The target is the sulfur carrier subunit of molybdopterin synthase from Thermoprotei, a small protein involved in making the molybdenum cofactor.

Target sequence: MKITILFFATLRDKFGKEKTVKLNRNSTRLIEVISKVDGLKEEIVEGGSIKKMYKILVNGINVEFLDKLDTLVRDGDEICIFPPAGGG

The binder is an antibody Fv, with its heavy chain (HC) and light chain (LC) each numbered sequentially.

Starting binder: VH: QVQLVQSGAEVKKPGASVKVSCRASGYSITDYAMSWVRQAPGQGLEWMGWIWAEAGATDYSQKLQGRVTMTTDTSTNTVYMELRTLQSDDTAVYYCARDRRFITGEDYDYGMDVWGQGTTVTVSS VL: DVVMTQSPLSLPVTLGQPASISCRSSQSLGERRARRALNWFQQGPGQSPRRLIYKASTRASGVPDRFSGSGSGTDFTLKISRVEAEDVGVYYCMQSVISTSTFGGGTKVEIK

This is the structural model for those sequences.
């Protein structure tokens, strides 16, 4: 499967505008996709949870309304990651 | 009833800037993204970018990156688009459009479902 | 960058006859994304655009059933089963991903 991760604001400086993750399976957990991008897990995850004020959307739906880091993702899904809003 | 009302026509000289407002009613601008689309005389539609107030996030077309800034004022439920360093080929009607890119719910789409009336910007020497 | 190619550029049609507008994307998004990404808009003379079709085939609220959309992958079609005088205007397809939207060049429908 092929998953696209889109980065916004200051995350673009570290990760660029987007990354593609390819996995040899039909679905996986969001955390597994995050773990495939160097440095990303350390940036947005702490203690097994999404860091405060980060937003992660799967196909436009905030994962706080799904299963958080255990949210299932499938081929062609788009993941958006926003750092804390503020600081202007 | 959802409505987008834009500011009035503008006449500018090359090198100036223009800031167009888009006031939403019937919904909160924090619930949807807002796209801006322009149309030069006799030409097609050109997407300029979107802003999403909830995330404090934007994306601009590559062509306009560096010249365009979009902002919001949630207290007045208004979105702004500023285009800098105007040239004669920036003469166009500028539209705001409610964008479904980030709505909450089971099934989103990438459509622009409500459009403003348009704002004519004329850039002439 | 994505290029959306519409054909024909101009479409004169006899009242009551069918019309068909083609839209082709330079970028494949895969089957599921391609359909979600595709919209059709109608712009009457002197008017703002309005949404006709979203997710390739779903009619927007208030759009008559004589309008239909189809296609997948890179090739999409808008059909009007019986053109009426009010259908005059320019029709645009649009492909969107989260970060960008790209319009086709437009198809002008007019009554001959």
């Amino acid at each position: 499967m092929k998953i696209t991760i889109l980065f916004f604001a200051t995350l673009r400086d570290k990760f660029g505008k987007e990354k593609t993750v390819k996995l040899n399976r039909n679905s996986t957990r969001l955390i597994e996709v995050i773990s495939k991008v160097d440095g990303l897990k350390e940036e947005i995850v702490e203690g097994g949870s999404i860091k405060k004020m980060y937003k992660i959307l799967v196909n436009g739906i905030n994962v706080e309304f799904l299963d958080k880091l255990d949210t299932l993702v499938r081929d062609g899904d788009e993941i958006c990651i926003f750092p804390p809003a503020g600081g202007g | 009833q959802v409505q987008l009302v834009q500011s009035g026509a503008e006449v500018k000289k090359p090198g100036a800037s223009v800031k167009v407002s888009c006031r939403a009613s019937g919904y909160s601008i924090t619930d949807y993204a807002m796209s801006w689309v322009r149309q030069a005389p006799g030409q097609g539609l050109e997407w300029m970018g979107w802003i999403w107030a909830e995330a404090g996030a934007t994306d601009y077309s590559q062509k306009l990156q560096g010249r365009v800034t979009m902002t919001t004022d949630t207290s007045t439920n208004t979105v702004y688009m500023e285009l800098r360093t105007l040239q004669s080929d920036d003469t166009a009607v500028y539209y705001c459009a409610r964008d479904r890119r980030f709505i909450t719910g089971e099934d989103y789409d990438y459509g622009m479902d409500v459009w403003g009336q348009g704002t004519t910007v004329t850039v002439s020497s | 960058d994505v290029v959306m190619t519409q054909s024909p550029l101009s479409l004169p049609v006899t009242l009551g006859q069918p019309a068909s507008i083609s839209c082709r994307s330079s970028q494949s998004l895969g089957e599921r994304r391609a359909r979600r990404a595709l919209n059709w808009f109608q712009q009457g003379p002197g008017q703002s655009p309005r949404r006709l079709i979203y997710k390739a085939s779903t009619r927007a609220s208030g759009v008559p059933d004589r309008f239909s959309g189809s296609g997948s992958g890179t090739d999409f079609t808008l059909k009007i089963s019986r053109v009426e005088a009010e259908d005059v205007g320019v029709y645009y397809c649009m492909q969107s991903v989260i970060s960008t939207s790209t319009f086709g060049g437009g198809t002008k429908v007019e009554i001959k």

Binder residues carry an HC or LC label, and unlabelled residues belong to the target. The site spans a sheet bearing the nonpolar side chains L6, F8, L57, C80 and F82, along with the charged K55, D77 and E78. Around it lie helix residue R12 and loops containing N59, G60 and R74 to G76. All structures and binding effects here are computed estimates that experiments would have to confirm.

## Step 1: LC I98L

What LC I98L is predicted to do to binding is strengthen it. In CDR-L3, the isoleucine rests against L6, E78 and C80, whereas the leucine meets T4 and hydrogen-bonds to E78 through its backbone. Moving the side-chain branch away from the backbone may let the loop settle differently. LC S99 gains F8 and HC I103 forms a backbone hydrogen bond with G60, while HC Y108 and HC Y110 lose their contacts. The variant becomes the parent sequence.

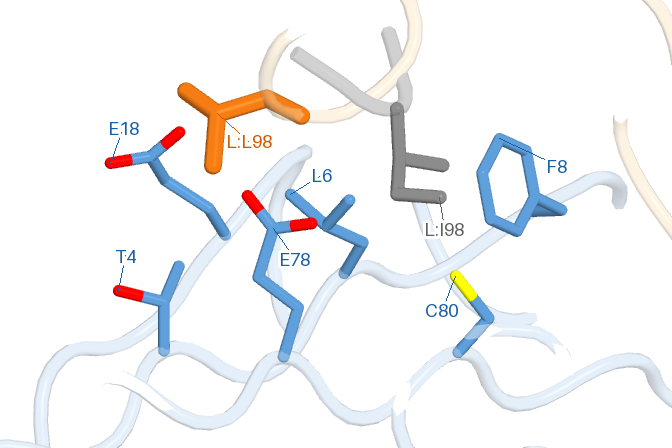
LC I98L near T4, L6, E78 and C80, with the old side chain gray, the new one orange and target residues blue. Only one of the repeated predictions is pictured each time, with dashes for its possible hydrogen bonds; the text follows the consensus of the predictions, so the two can differ.

## Step 2: HC A55S

With HC A55S introduced, the predicted affinity for the target falls. Both side chains lie against F82 from CDR-H2, so the contacts alone do not explain the loss. A hydroxyl may be costly to strip of water beside an aromatic ring. Alanine stays.

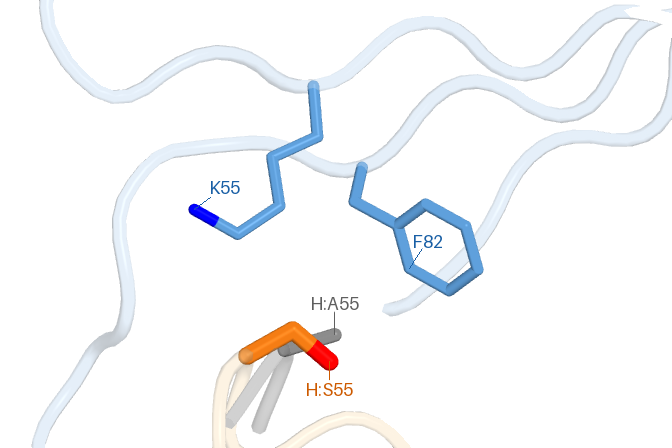
HC A55S beside K55 and F82.

## Step 3: HC E54D/LC V97I/LC L98F

On this prediction, HC E54D/LC V97I/LC L98F makes binding essentially no different. The shorter acid keeps the salt bridge to K55 but no longer lies against that residue. LC 97 only grazes E78 either way, and LC F98 skims the surface without the leucine's backbone hydrogen bond. The added bulk finds no firm contact, and the parent sequence is kept.

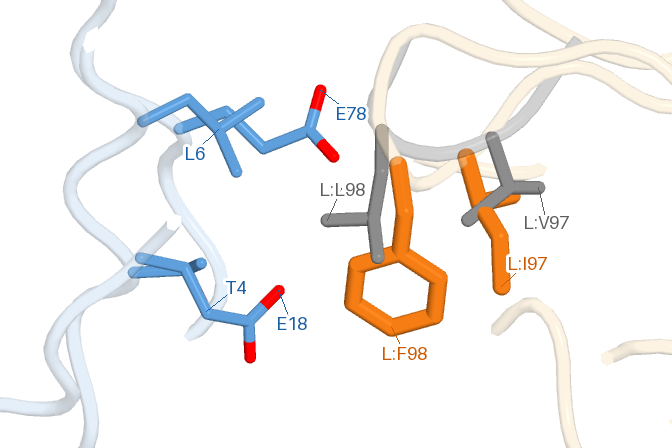
LC V97I/LC L98F near T4, L6, E18 and E78.

## Step 4: LC R33Q

What LC R33Q does to modelled binding is leave it about as it is. The CDR-L1 arginine touches G76 and hydrogen-bonds to its backbone, while glutamine keeps only the touch. Neither that bond nor the charge seems essential in this setting. The swap is not adopted.

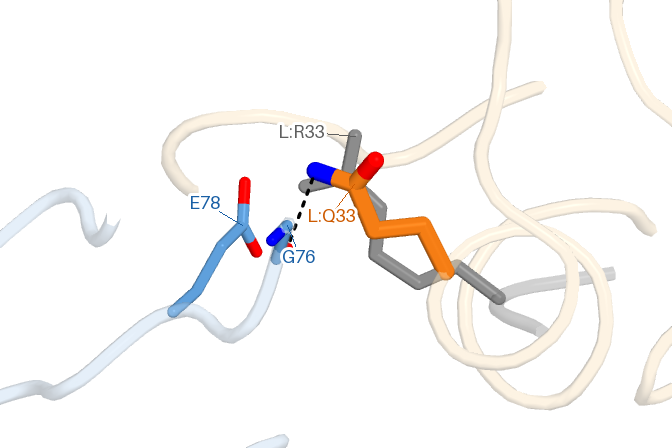
LC R33Q near G76 and E78.

## Step 5: HC D59I

With HC D59I introduced, the computed affinity drops sharply. The CDR-H2 aspartate forms salt bridges with R12 and K17, and the variant cannot be placed reliably on the target. Isoleucine offers these positive side chains no partner, which probably accounts for the loss. Aspartate stays.

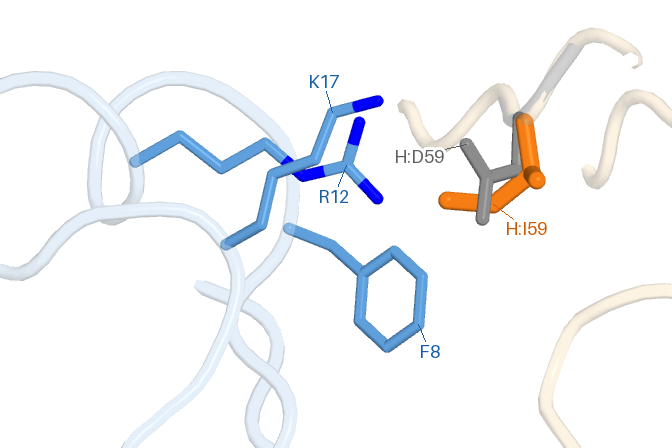
HC D59I laid onto the parent pose, near F8, R12 and K17.

## Step 6: HC W50Q/LC L98E

On this prediction, HC W50Q/LC L98E makes binding much weaker. In the parent sequence, HC W50 covers F8, and LC L98 sits by T4 and E78. The variant has no dependable pose. Losing an aromatic contact and bringing an acid near E78 are both plausible causes, but their effects cannot be separated. Both swaps are dropped.

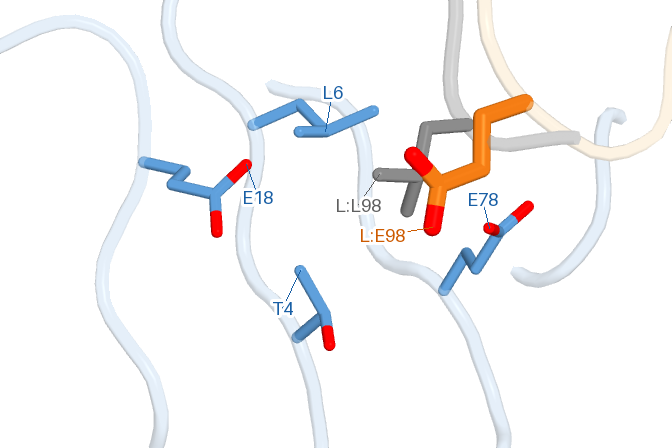
LC L98E laid onto the parent pose, near T4, L6, E18 and E78.

## Step 7: HC I103S

What HC I103S is expected to do to binding is strengthen it. This CDR-H3 position bonds to G60 backbone to backbone, before and after the swap, so no new contact explains the gain. A small polar residue may simply suit a spot where isoleucine has no steady nonpolar partner. Serine enters the parent sequence.

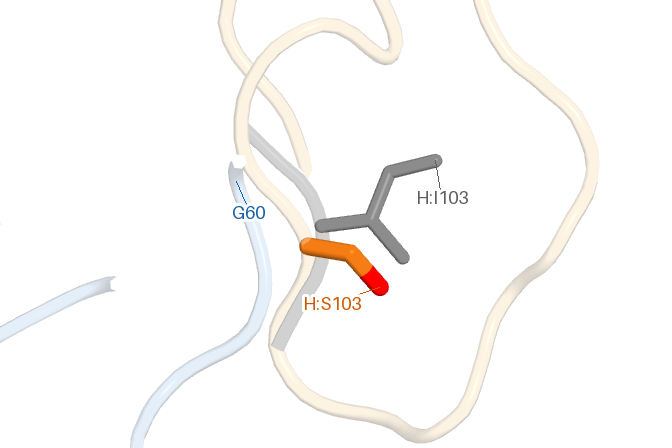
HC I103S beside G60.

## Step 8: HC W50V/HC F102Y/LC R36H

With HC W50V/HC F102Y/LC R36H introduced, the predicted affinity falls. Valine does not reach F8 and F82 as the tryptophan does, and tyrosine keeps L57 but loses F82. In CDR-L1, histidine gives up the arginine's contact with N59 and salt bridge to E78. HC W52 shifts from L57 to F8, and HC Y110 gains a hydrogen bond to E78, apparently without making up the difference. Any of the swaps could be responsible, and none is kept.

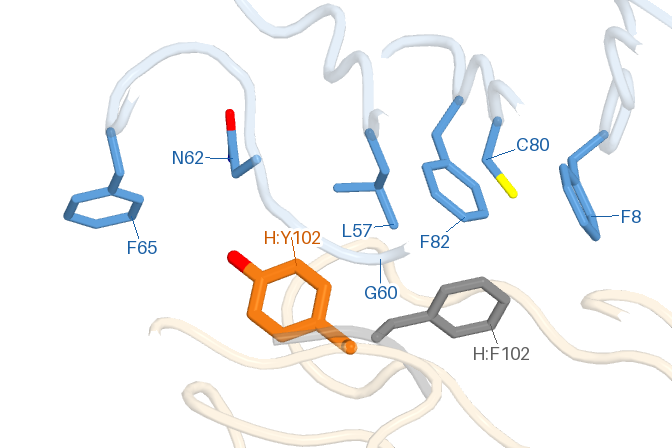
HC F102Y with target residues including F8, L57, C80 and F82.

## Step 9: HC G105S

On this prediction, HC G105S leaves binding much the same. Glycine and serine alike only brush I61 from CDR-H3, suggesting a peripheral position. LC R33 gains a salt bridge to E78 with no evident benefit. The parent sequence stands.

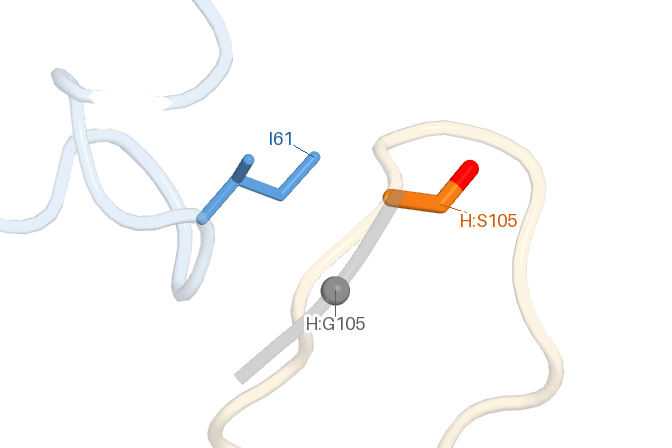
HC G105S near I61, with the old binder laid onto the new pose.

## Step 10: LC R32L/LC R33Y

What LC R32L/LC R33Y is predicted to do to binding is weaken it. LC R32 lies along R74, despite their like charges, and forms a salt bridge with D77. Leucine holds neither contact. The tyrosine trades G76 for N59, D77 and E78, hydrogen-bonding to N59, while LC R36 loses its contact with N59. Removing positive charge beside these acids may outweigh the ring's new contacts. Both arginines stay.

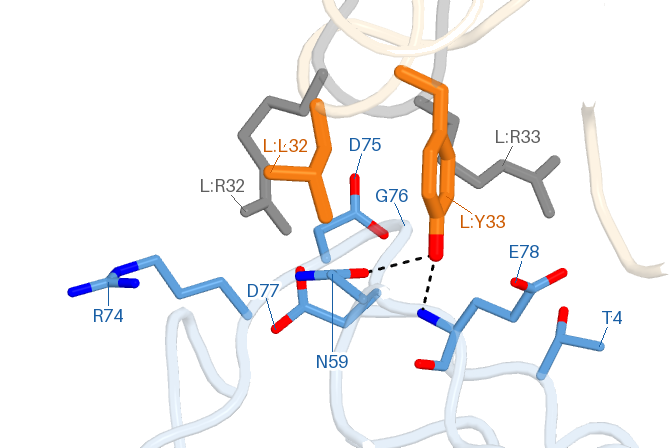
LC R32L/LC R33Y near N59, R74, G76, D77 and E78.

## Step 11: HC W52S/HC G105F/LC R32Q

With HC W52S/HC G105F/LC R32Q introduced, the modelled affinity falls steeply. No trustworthy pose emerges. In the parent sequence, HC W52 spans K55, L57 and F82, a surface too broad for serine to cover, and LC R32 pairs with D77, which requires a charge that glutamine lacks. These losses are likely contributors, though the new ring at HC 105 could also matter. The set is discarded.

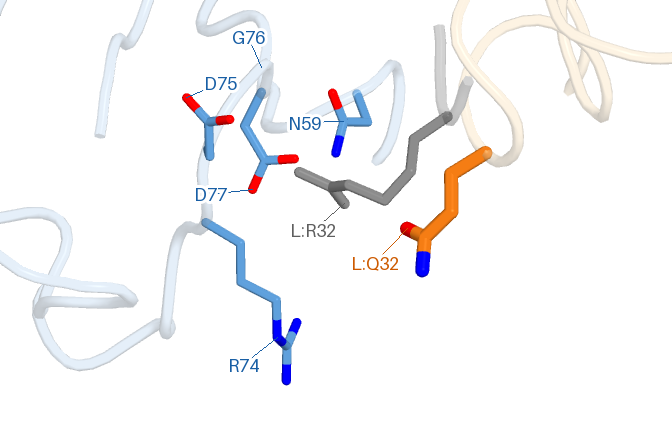
LC R32Q near N59, R74, D75, G76 and D77.

## Step 12: HC R101W/LC L98G/LC S99G

On this prediction, HC R101W/LC L98G/LC S99G makes binding far weaker. HC 101 has only a glancing contact with G60 either way. LC L98 is loosely engaged in this parent model, and its glycine replacement makes a backbone hydrogen bond to E78, while LC G99 loses the serine's contact with F8. These modest changes hardly explain so large a drop, although adjacent glycines may leave CDR-L3 too flexible. None is carried forward.

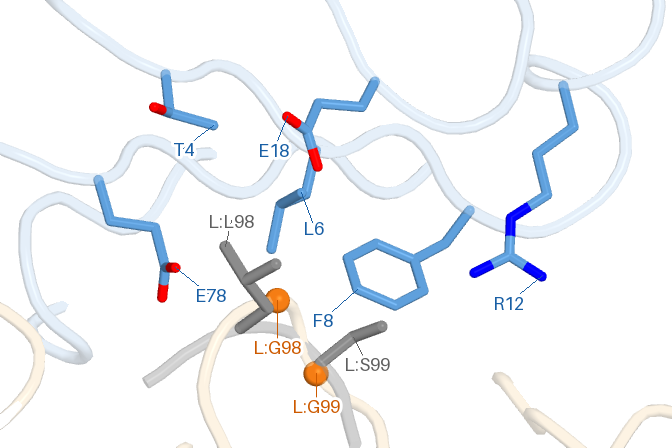
LC L98G/LC S99G near T4, L6, F8 and E78.

## Step 13: HC G105I

What HC G105I does to computed binding is leave it roughly unchanged. A faint contact with I61 gives way to an equally faint one with F65. Like serine, isoleucine seems to find little to grip here, and glycine remains.

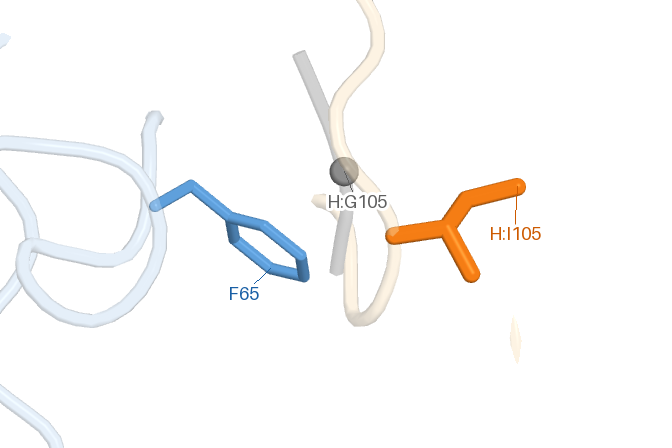
HC G105I near F65.

## Step 14: HC S103T

With HC S103T introduced, the predicted affinity holds about steady. Threonine preserves the backbone hydrogen bond to G60 and adds contact with I61. Since it is branched like the original isoleucine yet performs like serine, polarity or modest size may matter more here than branching. Serine is retained.

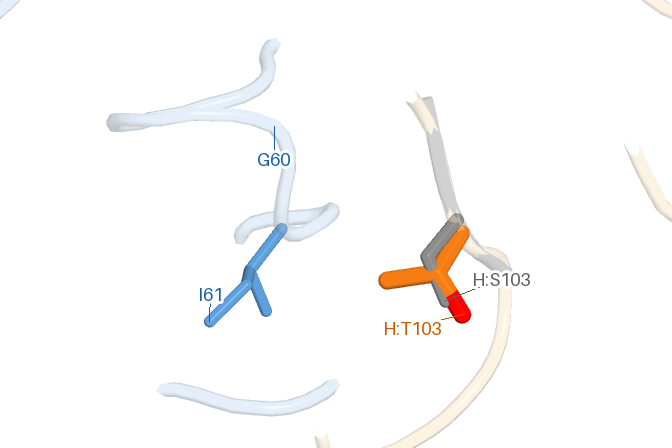
HC S103T beside G60 and I61.

## Step 15: HC S28T/HC Y108Q

On this prediction, HC S28T/HC Y108Q makes binding stronger. HC 28, in CDR-H1, has no lasting target contact in either form. The CDR-H3 tyrosine is also disengaged, but glutamine hydrogen-bonds to the G60 backbone and leans against I61. Elsewhere, LC R36 gains a bond to the G76 backbone and LC L98 meets N59 and E78, while LC S99 leaves F8. The gain may reflect this wider adjustment and cannot be assigned to either swap. Both join the parent sequence.

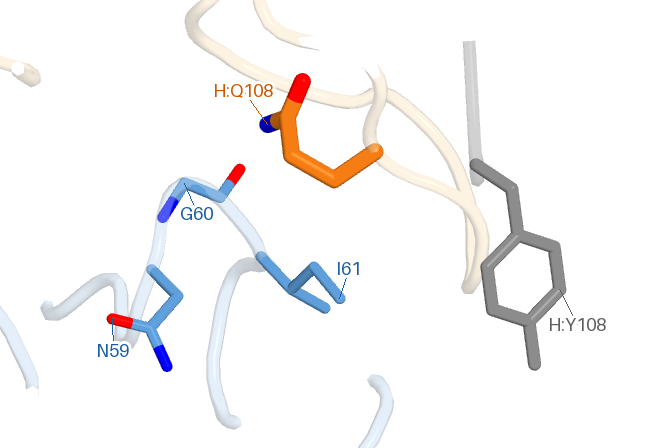
HC Y108Q near N59, G60 and I61.

## Step 16: HC D59S

What HC D59S is expected to do to binding is weaken it greatly. The aspartate touches F8 and forms a salt bridge with R12, whereas serine holds no stable contact. HC S103 also loses its bond to G60, and LC R36 its bonds to G76 and E78. With both a nonpolar and a polar replacement faring badly, the negative charge appears to be what counts. Aspartate stays.

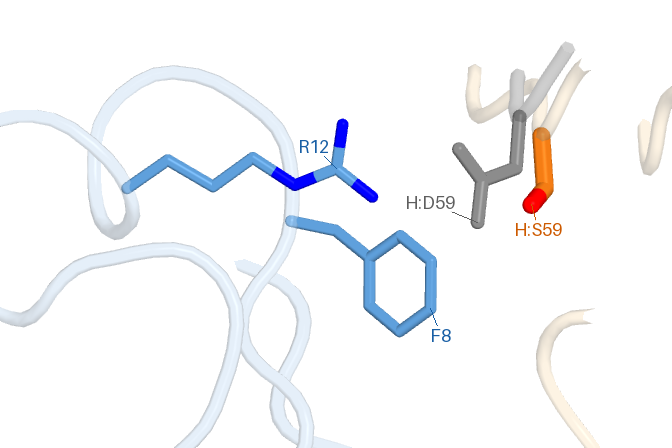
HC D59S near F8 and R12.

## Step 17: HC I29V/HC Q108R/LC E31D

With HC I29V/HC Q108R/LC E31D introduced, the predicted affinity rises. None of the new residues keeps a regular contact with the target, and the arginine gives up the glutamine's hold on G60 and I61, which thus looks dispensable. HC A55 gains K55 and LC R33 gains a hydrogen bond to T4, while HC Y110 loses one to the N59 backbone. The benefit may be indirect, through loop shape or overall charge. All the swaps pass into the parent sequence.

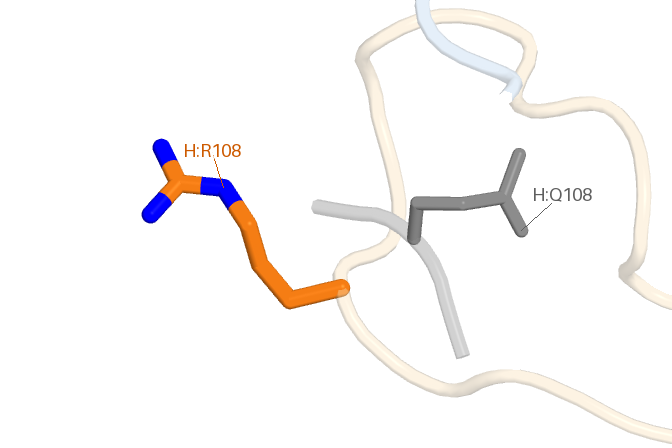
HC Q108R with the old binder laid onto the new pose and no target residue close enough to draw.

## Step 18: HC G56S/HC S103N/LC L98R

On this prediction, HC G56S/HC S103N/LC L98R makes binding much weaker. HC S56 fits more closely against A85, but HC N103 loses the backbone bond to G60. LC L98, by now nestled against N59, G60, E78 and C80 and backbone-bonded to E78, becomes an arginine that pairs with E18 instead. LC R36 also loses its salt bridge to E78. The new contacts seem a poor exchange, though no single swap can be blamed. The parent sequence is kept.

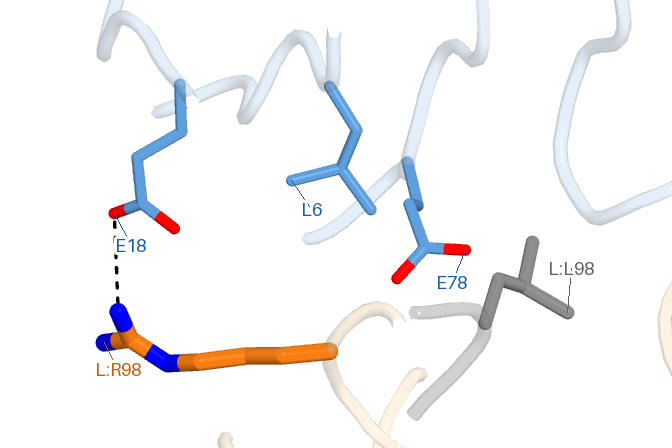
LC L98R near L6, E18 and E78, with the old binder laid onto the new pose.

## The resulting design

The best design is that of step 17, carrying HC S28T/I29V/I103S/Y108R and LC E31D/I98L. It is predicted to bind far more strongly than the starting antibody, with a confidently modelled interface.

Final binder: VH: QVQLVQSGAEVKKPGASVKVSCRASGYTVTDYAMSWVRQAPGQGLEWMGWIWAEAGATDYSQKLQGRVTMTTDTSTNTVYMELRTLQSDDTAVYYCARDRRFSTGEDRDYGMDVWGQGTTVTVSS VL: DVVMTQSPLSLPVTLGQPASISCRSSQSLGDRRARRALNWFQQGPGQSPRRLIYKASTRASGVPDRFSGSGSGTDFTLKISRVEAEDVGVYYCMQSVLSTSTFGGGTKVEIK

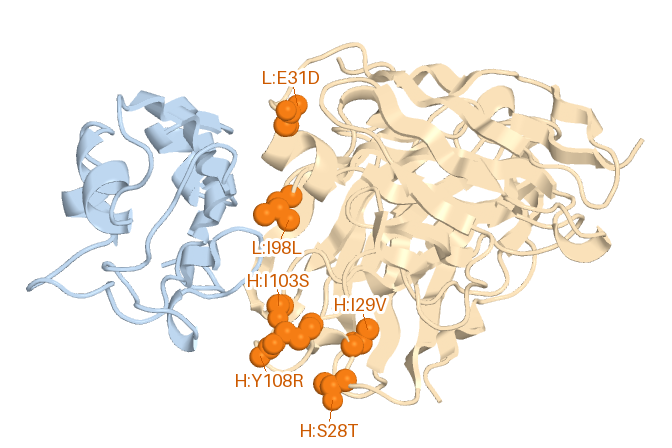
The final complex, with the target pale blue, the binder pale orange and side chains that differ from the start as orange spheres.

The predictions favor a nonpolar center with matched charges around it. Aromatic side chains at HC W50, HC W52 and HC F102 together cover F8, L57 and F82, with small alanines at HC 55 and HC 57 beside F82. The clearest charge preference is for aspartate at HC 59, facing R12. An acid at HC 54 meets K55, and the arginines at LC 32 and LC 36 meet D77 and E78. LC R33 also reaches E78, though glutamine is tolerated there in an earlier parent sequence.

Backbone hydrogen bonds complete the fit, with leucine favored over isoleucine at LC 98 by E78, and serine or threonine at HC 103 by G60. HC 105 accepts serine or isoleucine without predicted gain.

The predictions argue most directly against removing the charge at HC 59 or adding a hydroxyl at HC 55. On the less certain evidence of combined swaps, they also disfavor shrinking the tryptophans, replacing LC R32 or LC R36, placing a charge at LC 98, and putting glycines at both LC 98 and LC 99.